# Substitutions in a minibinder against phosphocarrier protein HPr

The target is the phosphocarrier protein HPr from the Terrabacteria group.

Target sequence: MEKNVTIINETGLHARPASMFVKKASEFKSSVELIHNGEKVNAKSIMGIMKLGLAKGTEVTIVTNGEDEELALNSMVELVENGFGEK

Starting binder sequence: SRRRRKIIREIEGLKELIRLVRMEEAMYKRLLARASSRGKRRSYIRNIRILKAQIRKQIRELKRAKRELAAA

Modelled complex:
């Protein structure tokens, strides 16, 4: 399953938001990946997520695959759309 | 206060980030111990070096945030 989301928090996917994203992704059995500009990274890898370093306003695709893929996708989308608790 | 709570959240987030980076470093150290391919070994060593540098950076940021909290 997949969905496009836009990064809305001021700091983007750096530091605390990156750790929150990786930690949430790791709760699921499904694979979780981010795609940006054709680059695909494992959302369960903190190094991969920090390498992307996505800024506010960037559109990214979240892709999940596995037995809990729908729950995983919905949870990851919600985290991004809530701005990682930043506002 | 809202400022103090914001700094506390930053500190907790930095601690969690450091934990995740250390876990990933440990994973690459285990992969390195088992690797037979010269190319894979070089890649794992590079990643370990990157993760160590990130840990040092995050520790500096954590110390800075703790000083800010003490001053707030």
């Amino acid at each position: 399953m997949e969905k496009n989301v836009t990064i809305i928090n001021e700091t983007g996917l750096h530091a605390r938001p990156a750790s929150m994203f990786v930690k949430k992704a790791s709760e699921f059995k499904s694979s979780v990946e981010l795609i940006h500009n054709g680059e695909k990274v494992n959302a369960k890898s903190i190094m991969g997520i920090m390498k992307l370093g996505l800024a506010k306003g960037t559109e990214v695709t979240i892709v999940t695959n596995g037995e809990d893929e729908e729950l995983a996708l919905n949870s990851m989308v919600e985290l991004v759309e809530n701005g990682f608790g930043e506002k | 206060s809202r400022r103090r709570r914001k700094i506390i959240r930053e500190i907790e987030g930095l601690k969690e980030l450091i934990r995740l980076v250390r876990m990933e470093e440990a994973m690459y150290k285990r992969l390195l111990a088992r690797a037979s391919s010269r190319g894979k070994r070089r890649s794992y060593i590079r990643n370990i070096r990157i993760l160590k540098a990130q840990i040092r950076k995050q520790i500096r940021e954590l110390k800075r945030a703790k000083r800010e909290l003490a001053a707030a």

All structures and binding changes here are computed predictions, not laboratory observations.

## Glu10Gln

The predicted outcome of Glu10Gln is a loss of binding relative to the starting sequence, which remains the working design. Binder Glu10, in helix 1, has no stable contact with HPr, and the variant cannot be placed reliably on the target. The contacts do not explain the loss.

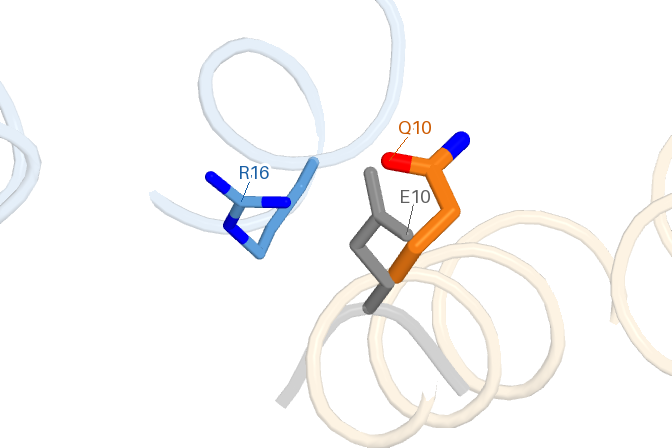
Glu10Gln near target Arg16, with the old side chain in gray, the new one in orange and the target in blue. Only one of the repeated predictions is pictured each time, with dashes for its possible hydrogen bonds; some don't hold up in repeat predictions, and the text doesn't count them.

## Gly13Ala/Leu17Ala

For Gly13Ala/Leu17Ala, computed affinity declines from the working design. In helix 1, binder Gly13 grazes target Arg16 and Ser19, while binder Leu17 rests against target Ala15, Ile46 and Met50. The variant's binding geometry is uncertain. Lost hydrophobic contact is a plausible cause, but this pair does not separate the effects of its substitutions.

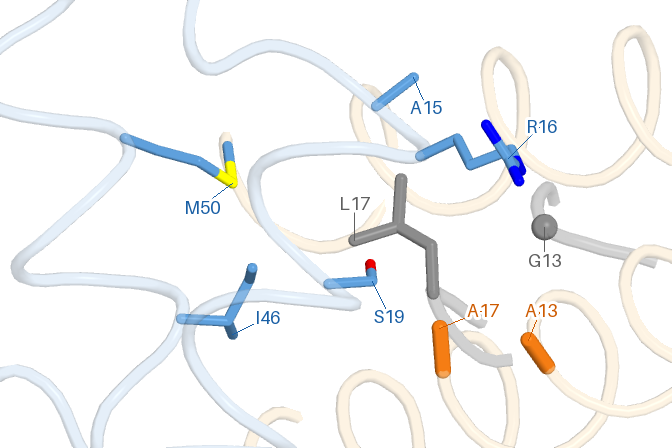
Gly13Ala/Leu17Ala with target Ala15, Arg16, Ser19, Ile46 and Met50.

## Glu16Gln

With Glu16Gln included, the binder is predicted to underperform the working design. Binder Glu16, in helix 1, lies against target Lys23 and forms a salt bridge with it. Glutamine is similar in size but neutral, so the missing charge is the likely cause, although the variant gives no dependable structure to inspect.

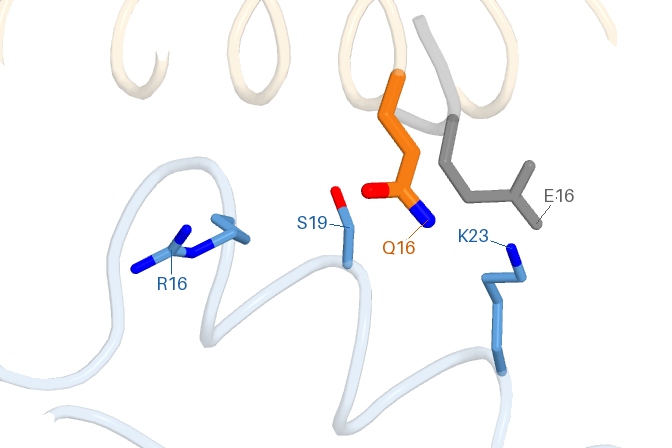
Glu16Gln with target Arg16, Ser19 and Lys23.

## Leu17Ala

One would expect the Leu17Ala variant to bind more weakly than the working design. Even without Gly13Ala, its placement on HPr is uncertain. Alanine's methyl group is probably too small to cover the nonpolar patch of target Ala15, Ile46 and Met50 that leucine reaches.

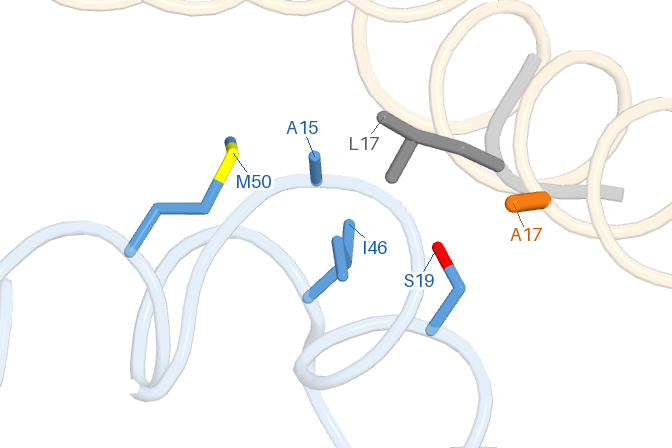
Leu17Ala with target Ala15, Ser19, Ile46 and Met50.

## Glu24Gln

Against HPr, the Glu24Gln variant is predicted to perform worse than the working design. Binder Glu24, in helix 1, sits against target Ser45 and Ile46, hydrogen bonding to the serine and to the isoleucine's backbone. The variant has no well-defined bound arrangement. A neutral amide generally accepts hydrogen bonds less strongly than a carboxylate, which may account for the decline.

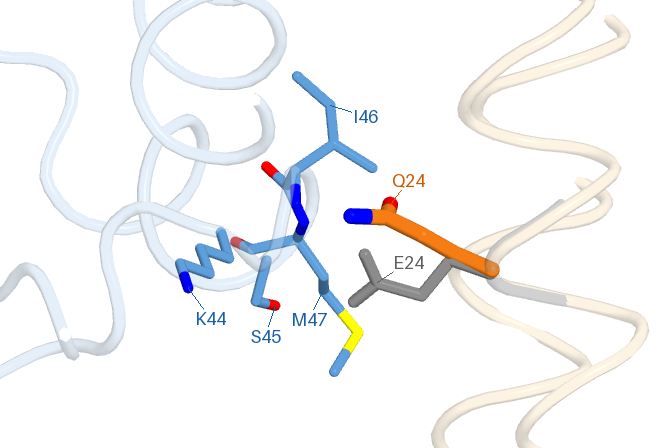
Glu24Gln laid onto the earlier design's pose, with target Lys44, Ser45, Ile46 and Met47.

## Val21Arg

Val21Arg results in a predicted loss of binding. Binder Val21, in helix 1, makes a hydrophobic contact with target Ile46. Where the arginine would sit is unresolved, but a long, charged side chain probably suits this nonpolar surface poorly.

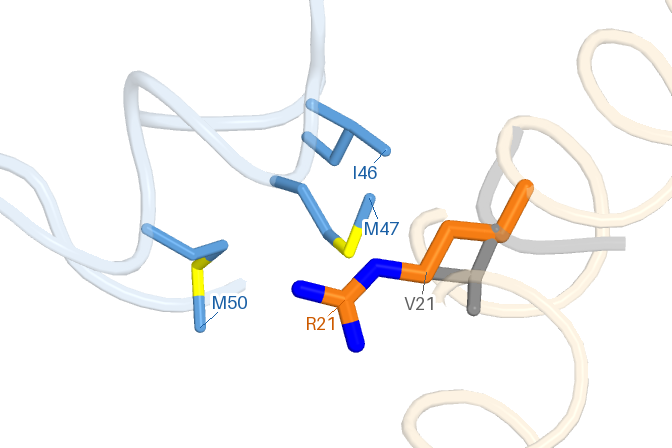
Val21Arg with target Ile46, Met47 and Met50.

## Tyr28Ile

Modelled affinity for Tyr28Ile falls below that of the working design. Binder Tyr28, in helix 1, only brushes target Met47, and the variant cannot be positioned with confidence. So light a contact offers little explanation for the result.

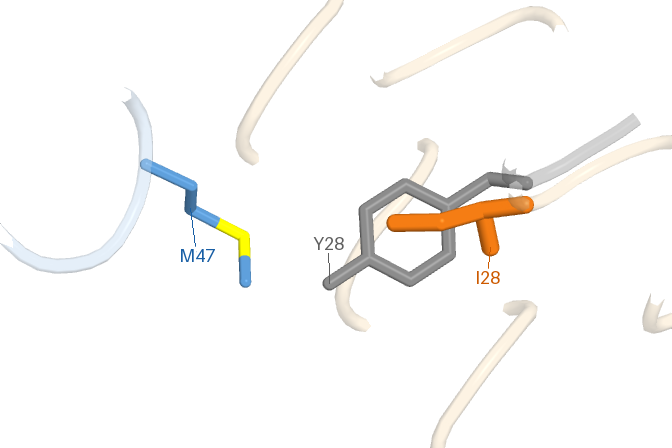
Tyr28Ile with target Met47.

## Gly13Glu/Asn47Leu

As long as it carries Gly13Glu/Asn47Leu, the binder is expected to trail the working design. Binder Gly13 lies close to target Arg16 and Ser19, and binder Asn47, in helix 2, leans on target Met47. No reliable complex emerges for the variant, and either substitution, or both, could be responsible.

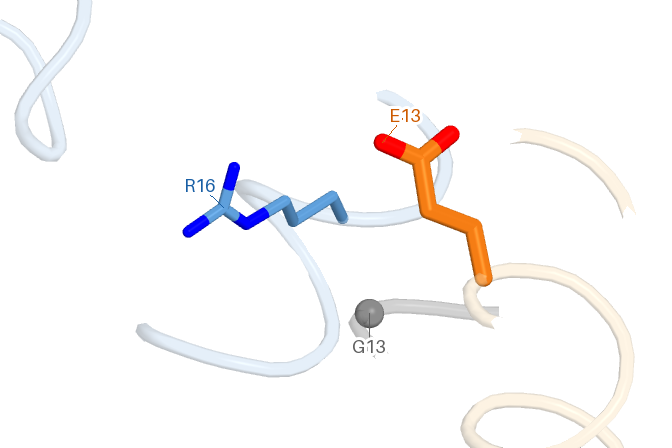
Gly13Glu with target Arg16.

## Gln54Lys

The Gln54Lys variant would be expected to hold HPr less tightly than the working design. Binder Gln54, in helix 2, rests on target Met50. The variant's placement is uncertain, but a positive charge may be unwelcome beside that methionine and the neighboring target Lys51.

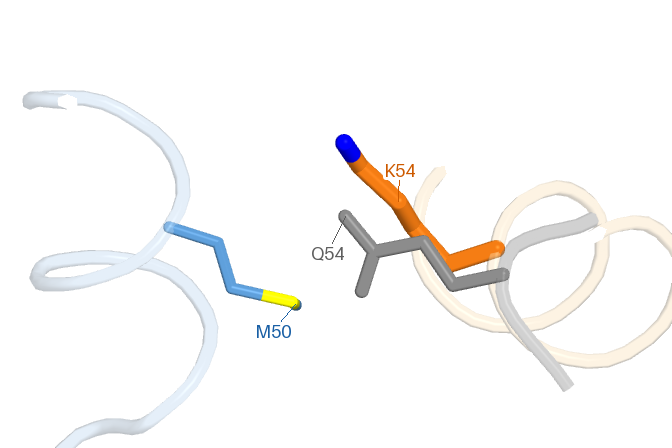
Gln54Lys with target Met50.

## Leu51Asp

In the predictions, Leu51Asp fares worse than the working design, which is still the starting sequence. Binder Leu51, in helix 2, contacts target Met47, whereas the variant has no trustworthy bound structure. Shielding a carboxylate from water against a nonpolar side chain is costly, which could explain the loss.

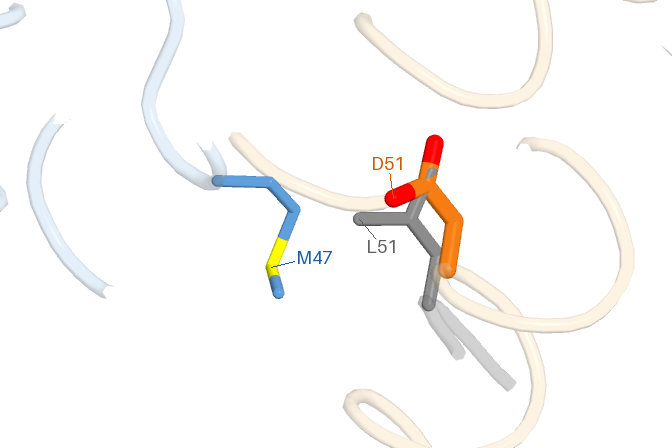
Leu51Asp with target Met47.

## Leu17Val

The predicted outcome of Leu17Val is a large gain in binding. Valine keeps leucine's contacts with target Ala15 and Met50 but gives up the one with target Ile46. Elsewhere, binder Arg19 no longer sits near the like charge of target Lys23.

Since alanine does worse than leucine and valine much better, this site seems to prefer a nonpolar side chain of intermediate size. Valine may let the helix settle more comfortably while still covering the patch. Leu17Val is carried forward into the working design.

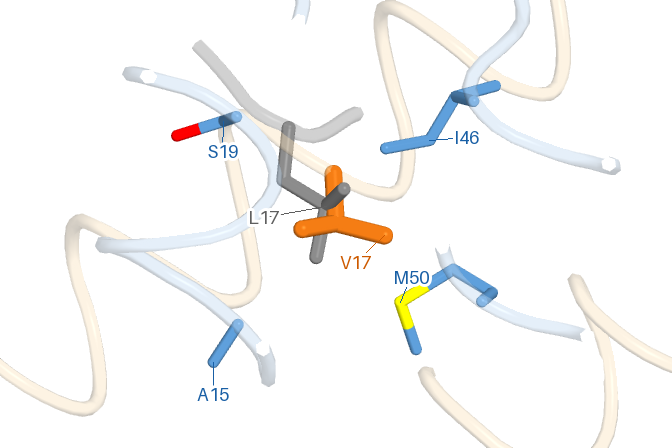
Leu17Val with target Ala15, Ser19, Ile46 and Met50.

## Gln54Met

For Gln54Met, computed affinity improves over the working design. Binder Gln54 now only skims target Met50, whereas methionine nestles against target Met47, Met50 and Lys51. Unlike lysine at this position, it offers a flexible chain without a charge, which probably suits the methionine-rich surface.

The gain comes even though binder Arg19 is again near target Lys23, suggesting that this repulsion is tolerable. Gln54Met joins the working design.

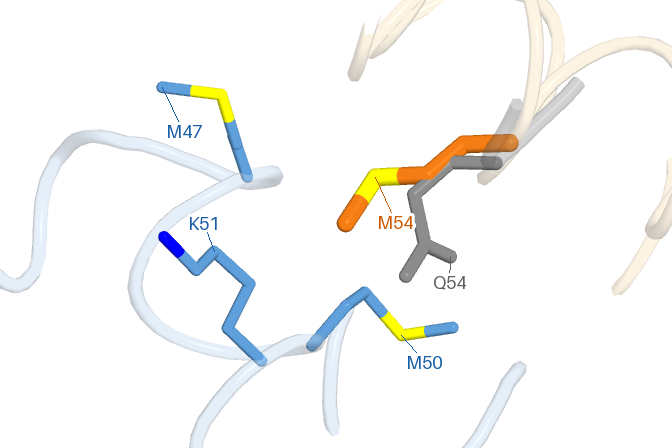
Gln54Met with target Met47, Met50 and Lys51.

## Leu14His/Val21Leu

With Leu14His/Val21Leu included, the binder is predicted to outbind the working design. In helix 1, binder Leu14 rests against target Ala15, which histidine touches only lightly. Binder Leu21 keeps valine's contact with target Ile46, and binder Val17 now reaches that isoleucine too.

Better nonpolar coverage of target Ile46 is a plausible reason, consistent with the decline for arginine at binder position 21. Neither substitution is tested alone, however, so the credit belongs to the pair. Both are carried forward.

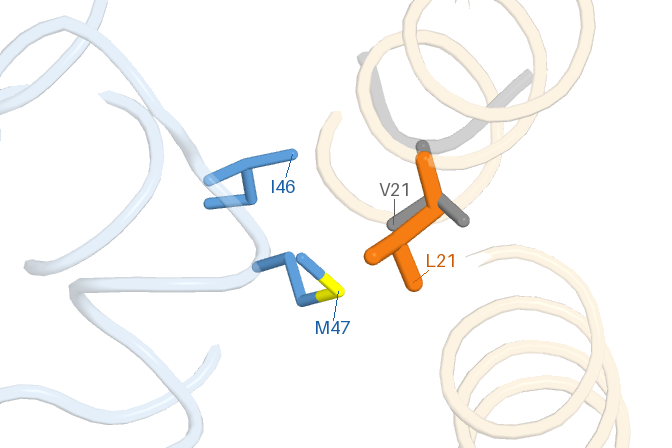
Val21Leu with target Ile46 and Met47.

## Leu51Ala

One would expect the Leu51Ala variant to bind about as tightly as the working design. Alanine still contacts target Met47, and binder Glu24 gains a contact with the same methionine. Read alongside Leu51Asp, tested in an earlier background, this suggests that avoiding a negative charge here matters more than bulk. The working design keeps Leu51.

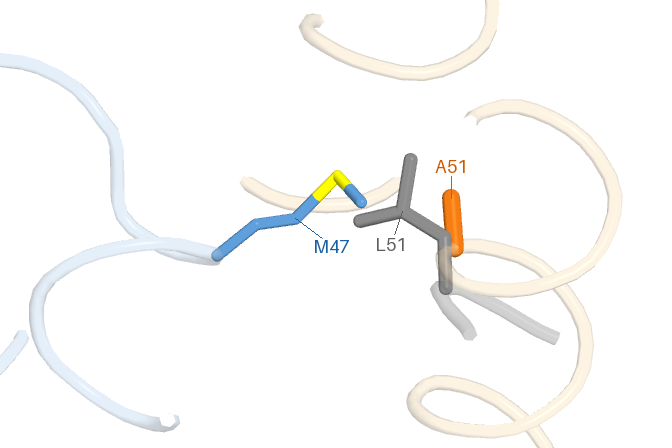
Leu51Ala with target Met47.

## Gly13Asp

Against HPr, the Gly13Asp variant is modelled to perform worse than the working design. Binder Gly13 lightly touches target Ala15 and Arg16. Aspartate presses against that arginine, but no salt bridge appears. Meanwhile, binder Glu16 loses contact with target Ser19, and binder Val17 with target Ile46.

A side chain here may nudge helix 1 out of place, outweighing any attraction between opposite charges. Gly13 stays.

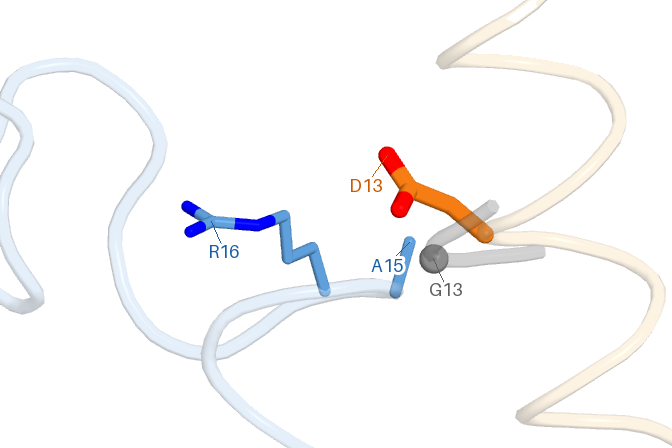
Gly13Asp with target Ala15 and Arg16.

## Arg9Leu/Leu20Tyr

Arg9Leu/Leu20Tyr brings a predicted loss of binding. In helix 1, binder Arg9 lies against target Arg16 despite their like charges, and leucine removes the repulsion along with most of the contact. Binder Leu20 contacts target Ser19 and Ile46, and tyrosine extends this to target Val22 and Lys23.

However, binder Glu16 loses both its packing and its salt bridge with target Lys23, and binder Arg19 is no longer near that lysine. The aromatic ring may displace a useful charge pair, though the effects of the substitutions are not isolated. Neither is kept.

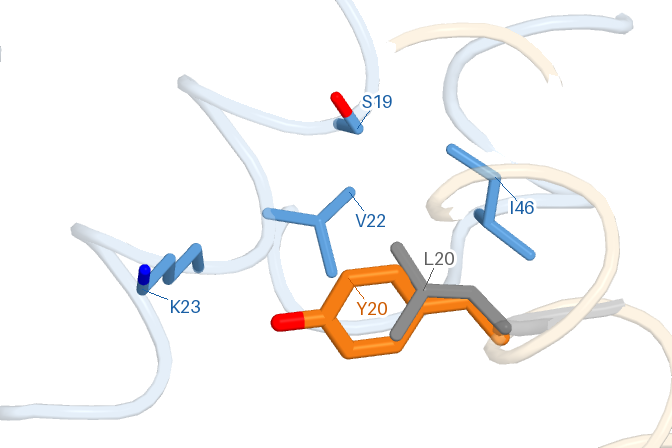
Leu20Tyr with target Ser19, Val22, Lys23 and Ile46.

## Glu24Ala

Computed affinity for Glu24Ala drops far below that of the working design. The hydrogen bonds to target Ser45 and the backbone of target Ile46 disappear, leaving alanine in faint contact with the isoleucine. Binder Val17 also trades target Ile46 for target Ser19. Together with Glu24Gln, this suggests that the carboxylate anchors helix 1. Glu24 is retained.

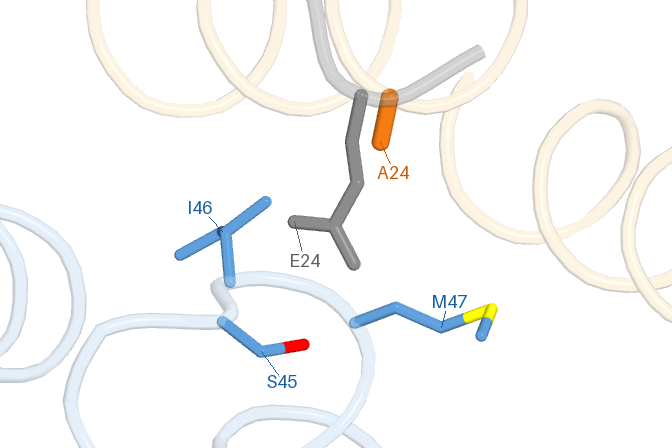
Glu24Ala with target Ser45, Ile46 and Met47.

## Glu16Asp

With Glu16Asp in place, the binder is predicted to track the working design closely. The shorter aspartate gives up glutamate's packing against target Ser19 and Lys23 but preserves the salt bridge to that lysine. Given the earlier loss with neutral glutamine, charge appears to matter more than length. The working design keeps Glu16.

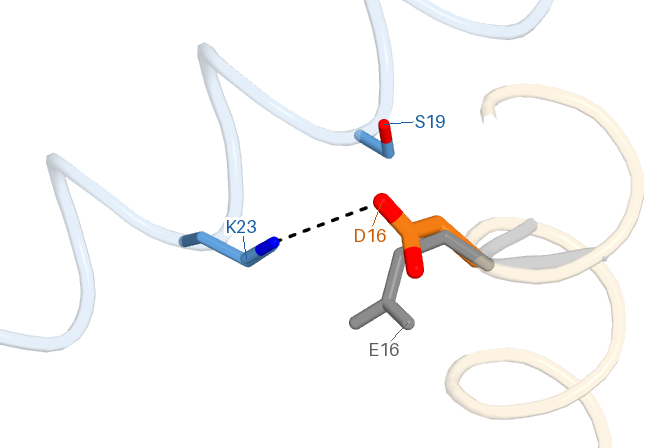
Glu16Asp with target Ser19 and Lys23.

## The resulting design: Leu14His/Leu17Val/Val21Leu/Gln54Met

The best design of the series is predicted to bind far better than the starting sequence, and its interface is modelled with confidence.

Final binder sequence: SRRRRKIIREIEGHKEVIRLLRMEEAMYKRLLARASSRGKRRSYIRNIRILKAMIRKQIRELKRAKRELAAA

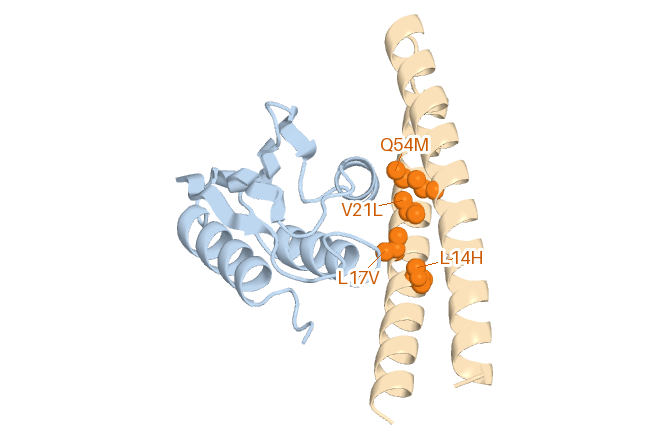
The whole final complex, with HPr in pale blue, the binder in pale orange and the side chains that differ from the start as orange spheres.

## What HPr wants from a binder

The predictions favor a well-fitted nonpolar center. On binder helix 1, Val17, Leu20 and Leu21 gather around target Ile46. Position 17 does best with valine, ahead of both larger leucine and smaller alanine, while position 21 accommodates valine or leucine. On binder helix 2, Asn47, Ile50, Leu51 and Met54 meet target Met47. Methionine is favored at binder position 54, where it also reaches target Met50 and Lys51, and binder position 51 accepts leucine or alanine.

They also favor acidic anchors beside that center: glutamate at binder position 24 for target Ser45 and the Ile46 backbone, and glutamate or aspartate at binder position 16 for target Lys23.

They disfavor neutralizing either anchor or bringing charge onto the nonpolar surface, as in Val21Arg, Leu51Asp and Gln54Lys. Glycine is the safest choice at binder position 13, and tyrosine at position 20 deserves caution, though it is tested only in a pair. Binder Glu10 and Tyr28 are also preferred over the replacements tried, for reasons their contacts do not reveal.